# An antibody Fv against a tetratricopeptide repeat protein

The target is a tetratricopeptide repeat protein from Aeromonas caviae, or possibly one domain of it. The binding site spans several helices and their connecting loops, mixing charged, polar and hydrophobic side chains.

Target sequence: GNMYAEGKGEAEDIQQAHAWWRKAAEQGNAEAQFNLGLMYAKGQGVPQDDKQAVIWLRKAAEQGNAEAQFNLGVMY

Starting antibody Fv: VH: QVQLQQWGAGLLKPSETLSLTCAVYGGSFSSYAWSWIRQPPGKGLEWIGEITPGGSTNYNPSLKSRVTMSVDTSKNQFSLKVSSVTAADTAVYFCARTFPGTFQVYVWGKGTTVTVSS VL: QSVLTQPPSASGTPGQRVSISCSGSSSNIGGDIVWWYQQLPGTAPKLLIFFNFFRPSGVPDRFSGSKSGTSASLAISGLRSEDEADYYCAATGVFNRDGVFGTGTKVTVL

The two are predicted to dock like this:
Amino acid sequence: GNMYAEGKGEAEDIQQAHAWWRKAAEQGNAEAQFNLGLMYAKGQGVPQDDKQAVIWLRKAAEQGNAEAQFNLGVMY
Amino acid sequence: QVQLQQWGAGLLKPSETLSLTCAVYGGSFSSYAWSWIRQPPGKGLEWIGEITPGGSTNYNPSLKSRVTMSVDTSKNQFSLKVSSVTAADTAVYFCARTFPGTFQVYVWGKGTTVTVSS
Amino acid sequence: QSVLTQPPSASGTPGQRVSISCSGSSSNIGGDIVWWYQQLPGTAPKLLIFFNFFRPSGVPDRFSGSKSGTSASLAISGLRSEDEADYYCAATGVFNRDGVFGTGTKVTVL
């Protein structure tokens, strides 16, 4: 048998990516708000949290992000 | 630093059962779902299914009548069986760790070539 | 049923920029985060882009991802011979739990 693959750095990669998304979302970037909302809704890189998901998706939707508007409807 | 090691028979005759096993080292087995993905020669990637450490499965609808996955939590292993193989099942088979909340893969196994003779 | 469509091939000469599209719908890319995989000849796929545009450690910054609406794109700037590979996008549907890979793009360096 052959031993593969290496997951070295995965946790750091995920933590760095999440920090960048949060920073951009807090600065008002609608796409970042949308994607952070999806991460919370699905538990991707953070524990799933529907309340946080709705907060961020609503912020993106209020800025006219159509995908955020659609995804809020799916959650209701 | 998770590592995946996979093995199983590489040459089968039609109607036999394909059986592959993947062992997980260097990481948490119980915190993730585990997947099998295959790639026929010269073709794209096809998701076969996933299994949780508790034994819950989700299979590709086009394959589910012939697919069985299982886990052995005492050995940190998960397995794939595909019954009644034909030449269409010839492919490289990859085991993988699924990223939480999606079917997406951060860690791929090296792959096992399975050939079904004519 | 969800379909993620990619061009079957793309090519460029060394140093050029190559872009690969990934077309979906509001029920998949529009409601999910897009990942990209690189598969060098004879090897397992490896993660190239996660969370739409982030690079894992070790992936050069000449690879970039983007997503807008129901489409995603992978760009390779400063194309090199080692970039000759197959590239796959991936996403899951908003209403389904099963994932799909894109149809795949073979990049050729001329």

All structures and binding outcomes here come from computation, not measurement. Residues are numbered sequentially along each chain, rather than by an antibody scheme. Each trial makes one change to the current lead, the best design so far, and is compared with it.

## Around target Asp13

In trial 1, our model estimates that heavy-chain p.Tyr106His diminishes binding. The tyrosine, in CDR-H3, rests against target Glu10 and Asp13 and hydrogen-bonds to Asp13. The shorter histidine may not reach as well, but it cannot be placed reliably, so this explanation is tentative.

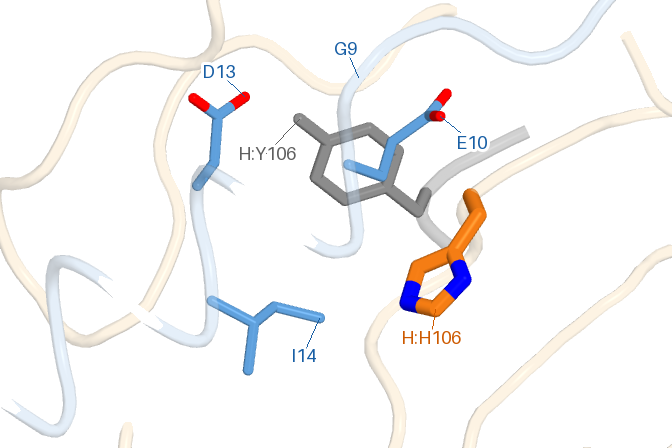
Heavy-chain p.Tyr106His, with the old side chain in gray, the new one in orange, and target Gly9, Glu10, Asp13 and Ile14 in blue. Each close-up shows one of several predicted models, with close polar atoms joined by dashes; the discussion ignores those that don't recur across predictions.

In trial 2, light-chain p.Phe50Lys is expected to weaken binding. This framework phenylalanine lies against target Asp13 and Ala17. Lysine could in principle pair with the aspartate, but its modelled position is uncertain. Losing the ring's packing surface is a plausible cost.

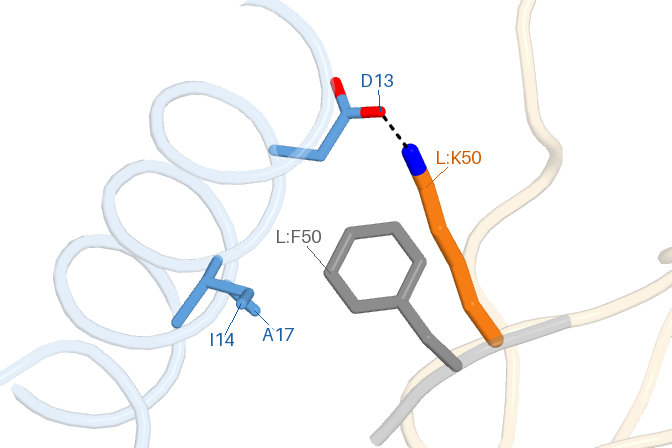
Light-chain p.Phe50Lys beside target Asp13, Ile14 and Ala17.

## Light-chain CDR-L1

For binding to the target, light-chain p.Ile33Met in trial 3 is predicted to be beneficial. Isoleucine touches target Leu38, whereas methionine reaches target Trp21, Asn35 and Met39. Its longer, unbranched side chain probably fits this largely hydrophobic surface better. The change enters the current lead.

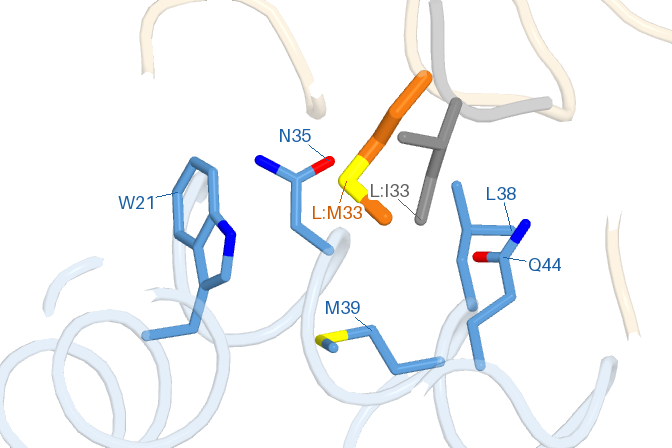
Light-chain p.Ile33Met among target Trp21, Asn35, Leu38 and Met39.

Adding light-chain p.Gly31Ser in trial 4 should make predicted binding tighter. Serine keeps the backbone hydrogen bond to target Lys42 and adds a side-chain bond to target Asn71, a likely source of the gain. Nearby, contact with target Val74 passes from light-chain Val94 to Phe95. This change is also carried forward.

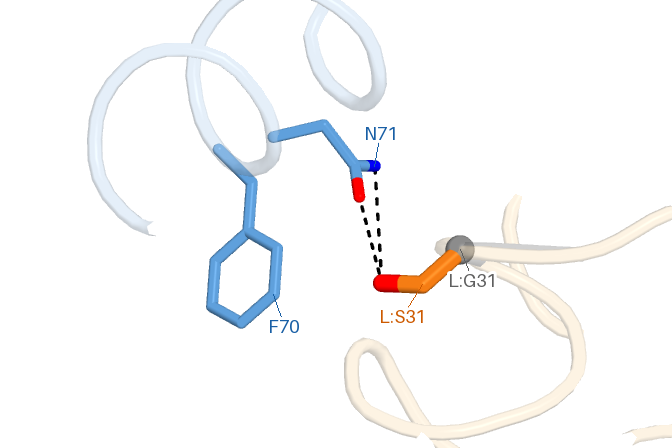
Light-chain p.Gly31Ser near target Phe70 and Asn71.

In trial 5, our model estimates that light-chain p.Asp32Leu greatly diminishes binding. Aspartate makes a salt bridge with target Lys42 and a hydrogen bond with target Gln44; leucine makes neither and only grazes target Leu38. Light-chain Gly30 and Ser31 also lose their backbone hydrogen bonds to the target, suggesting that aspartate helps seat the whole loop. Aspartate stays.

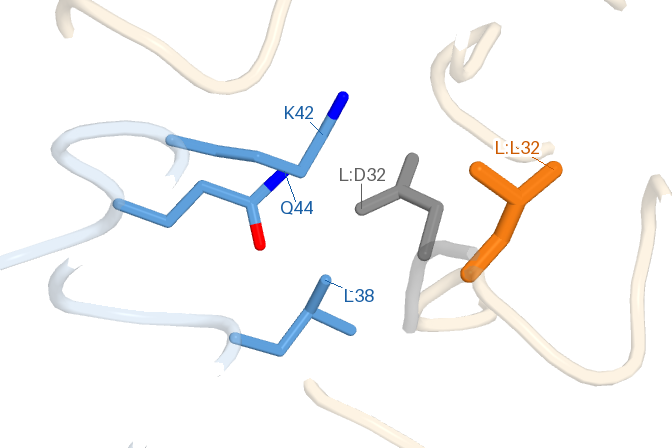
Light-chain p.Asp32Leu with target Leu38, Lys42 and Gln44.

## Light-chain CDR-L2

In trial 6, light-chain p.Phe53Asn is expected to leave binding about as it is. Phenylalanine lies against target Trp20 and Trp21, while asparagine scarcely reaches Trp21. Light-chain Phe51 gains contact with that tryptophan, which may compensate. The current lead keeps Phe53.

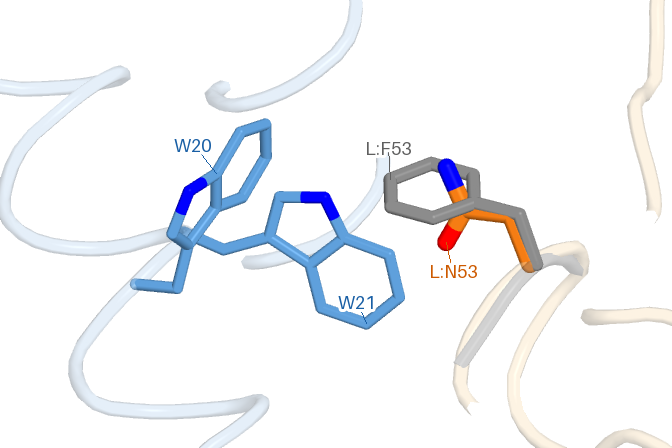
Light-chain p.Phe53Asn beside target Trp20 and Trp21.

For binding, light-chain p.Phe51Asp in trial 7 is predicted to be harmful. The ring nestles among target Ile14, Ala17, Met39 and Gln44, whereas aspartate offers only a hydrogen bond to Gln44. That bond probably cannot repay the lost packing and the cost of putting a charge in mostly nonpolar surroundings.

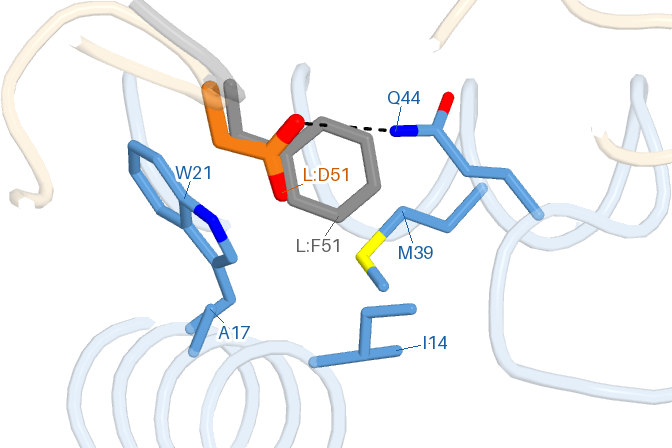
Light-chain p.Phe51Asp among target Ile14, Ala17, Trp21, Met39 and Gln44.

## Heavy-chain loops near the target's N-terminus

Adding heavy-chain p.Tyr106Arg in trial 8 should tighten modelled binding. Like tyrosine, arginine lies against target Glu10 and Asp13, but it forms salt bridges with both. Its length and dependable positive charge, both lacking in histidine, seem to suit this acidic pair.

Elsewhere, heavy-chain Gln104 gains a hydrogen bond to target Glu10, and light-chain Phe51 meets target Trp21. Light-chain Asp32 still touches target Lys42 but loses its salt bridge, and light-chain Met33 and Phe95 give up some packing. The arginine joins the current lead.

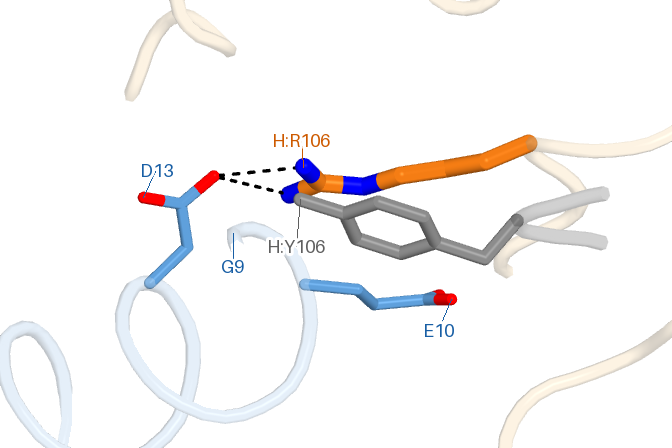
Heavy-chain p.Tyr106Arg with target Gly9, Glu10 and Asp13.

In trial 9, our model estimates that heavy-chain p.Gly27Tyr makes little difference to binding. This CDR-H1 glycine has no persistent target contact, and tyrosine only brushes target Met3 and Tyr4. The ring appears too peripheral to help and is not adopted.

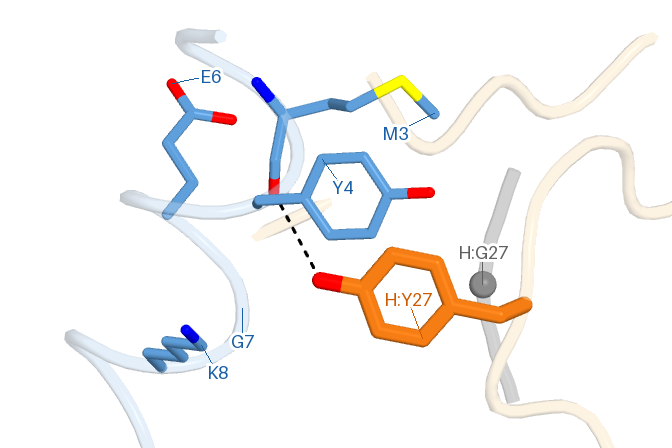
Heavy-chain p.Gly27Tyr near target Met3, Tyr4, Glu6, Gly7 and Lys8.

In trial 10, heavy-chain p.Tyr32Phe is expected to leave binding essentially unchanged. Tyrosine, also in CDR-H1, skims target Glu10, and phenylalanine skims target Gly7 and Glu10. The hydroxyl that distinguishes them apparently contributes little, and the current lead stays as it is.

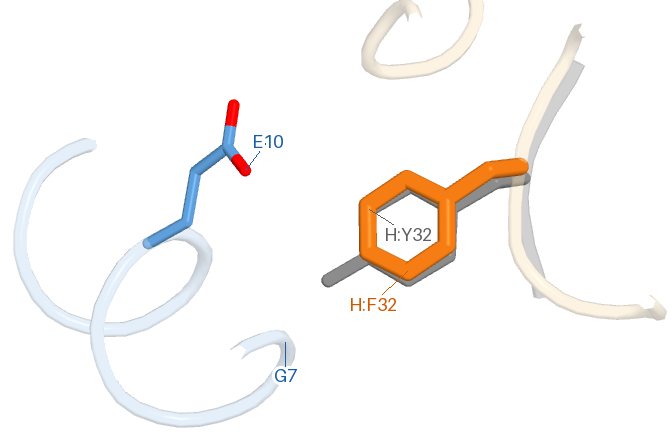
Heavy-chain p.Tyr32Phe beside target Gly7 and Glu10.

## Across CDR-L2, CDR-H3 and CDR-L1

For binding to the target, light-chain p.Phe51Gly in trial 11 is predicted to be very harmful. The CDR-L2 ring now contacts target Ile14, Ala17, Trp21, Met39 and Gln44; glycine retains only a faint touch on Trp21. Heavy-chain Arg106 also loses its salt bridge to target Glu10. Removing the ring probably leaves a gap that unsettles the wider interface.

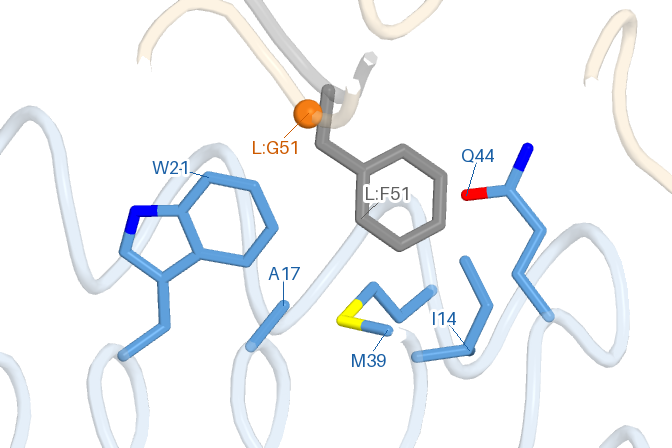
Light-chain p.Phe51Gly with target Ile14, Ala17, Trp21, Met39 and Gln44.

Adding heavy-chain p.Gln104Lys in trial 12 should make computed binding weaker. This CDR-H3 glutamine hydrogen-bonds to target Glu10, while lysine finds no lasting partner. Light-chain Asp32 regains its salt bridge and light-chain Phe95 its contact with target Phe70, without making up the difference. Positive charge near the acidic patch seems to help only where geometry allows pairing.

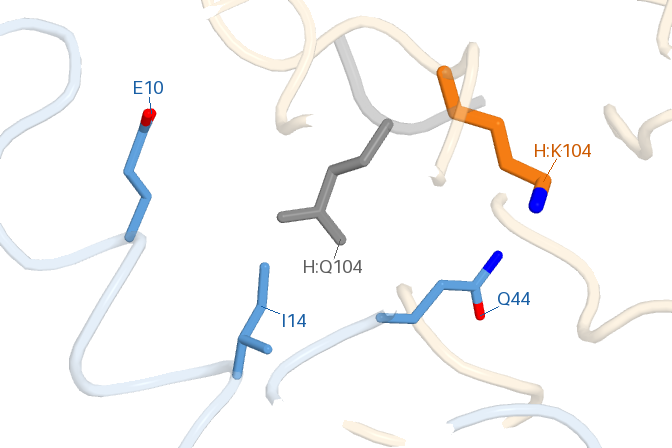
Heavy-chain p.Gln104Lys near target Glu10, Ile14 and Gln44.

In trial 13, our model estimates that heavy-chain p.Arg97Asn sharply diminishes binding. The CDR-H3 arginine forms a salt bridge with target Glu10, whereas the shorter, neutral asparagine makes no consistent contact. Heavy-chain Gln104 also loses its bond to target Glu10, and heavy-chain Arg106 lets go of target Asp13. Arg97 may therefore organize this polar network.

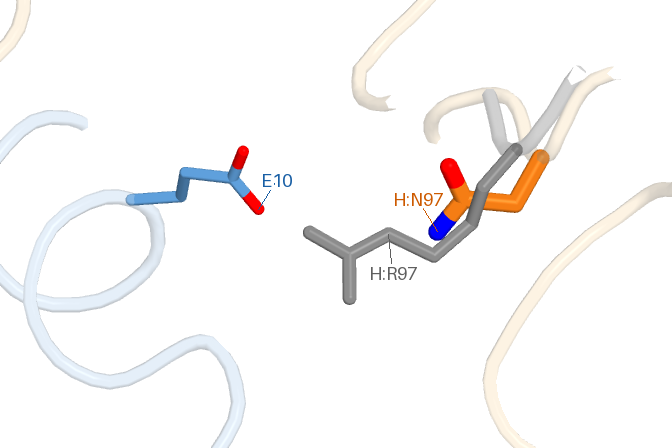
Heavy-chain p.Arg97Asn beside target Glu10.

In trial 14, light-chain p.Phe51Val is expected to weaken binding greatly. Of the ring's broad contacts, valine keeps only target Ala17. Light-chain Met33 and Phe54 also lose target Trp21, though some packing is gained elsewhere. Together with the aspartate and glycine results, this suggests that the position needs bulk as well as hydrophobicity.

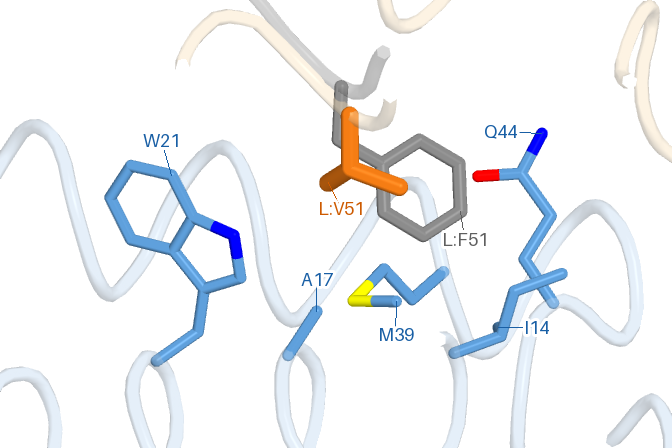
Light-chain p.Phe51Val among target Ile14, Ala17, Trp21, Met39 and Gln44.

For binding, light-chain p.Gly30Glu in trial 15 is predicted to be very harmful. Glutamate keeps this CDR-L1 position's backbone hydrogen bond to target Asn71 and adds contact with target Glu67, so lost contacts do not explain the result. Repulsion between the two glutamates is a plausible cause, and the loop may also need glycine's backbone freedom.

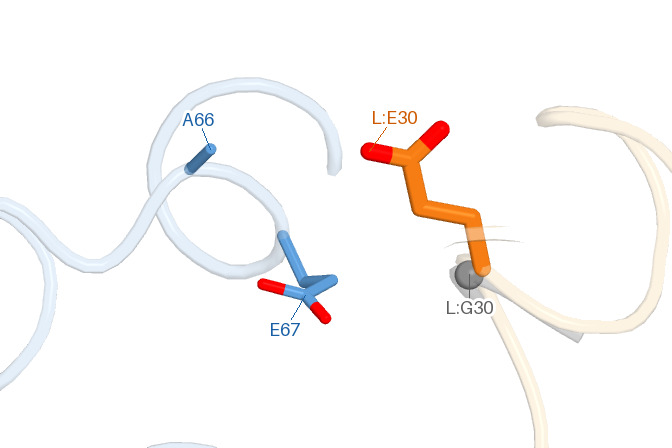
Light-chain p.Gly30Glu near target Ala66 and Glu67.

## The whole interface

The best design carries light-chain p.Ile33Met and p.Gly31Ser together with heavy-chain p.Tyr106Arg. It is predicted to bind far better than the starting design, and its interface is modelled with confidence.

Final antibody Fv: VH: QVQLQQWGAGLLKPSETLSLTCAVYGGSFSSYAWSWIRQPPGKGLEWIGEITPGGSTNYNPSLKSRVTMSVDTSKNQFSLKVSSVTAADTAVYFCARTFPGTFQVRVWGKGTTVTVSS VL: QSVLTQPPSASGTPGQRVSISCSGSSSNIGSDMVWWYQQLPGTAPKLLIFFNFFRPSGVPDRFSGSKSGTSASLAISGLRSEDEADYYCAATGVFNRDGVFGTGTKVTVL

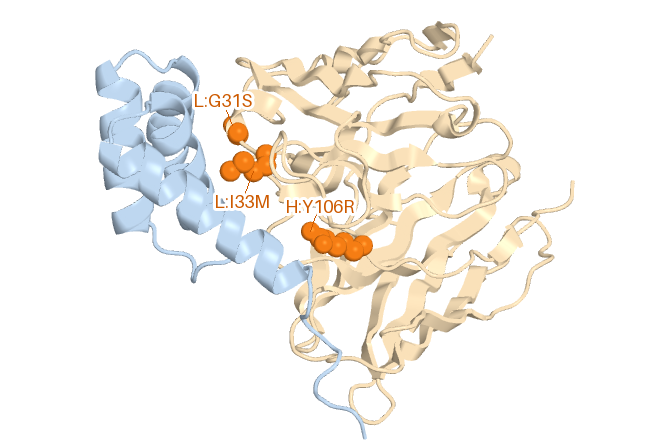
The final complex, with the target in pale blue, the binder in pale orange and the side chains that differ from the start as orange spheres.

At target Glu10 and Asp13, the predictions favor long, positively charged arginines at heavy-chain positions 97 and 106, supported by a hydrogen-bonding glutamine at 104. On the hydrophobic surface around target Ile14, Ala17, Trp21 and Met39, they favor a large aromatic ring at light-chain position 51, flanked by phenylalanine at 50 and a flexible methionine at 33. Facing target Lys42, Gln44 and Asn71, they favor compact hydrogen-bonding residues: light-chain Gly30, Ser31 and Asp32.

The predictions argue against shrinking light-chain Phe51, charging it or Phe50, replacing light-chain Asp32 with a hydrophobic residue, or placing an acid beside target Glu67. In the heavy chain, they disfavor asparagine at 97, lysine at 104 and histidine at 106. Light-chain position 53 and heavy-chain positions 27 and 32 tolerate the changes tried, with no predicted gain.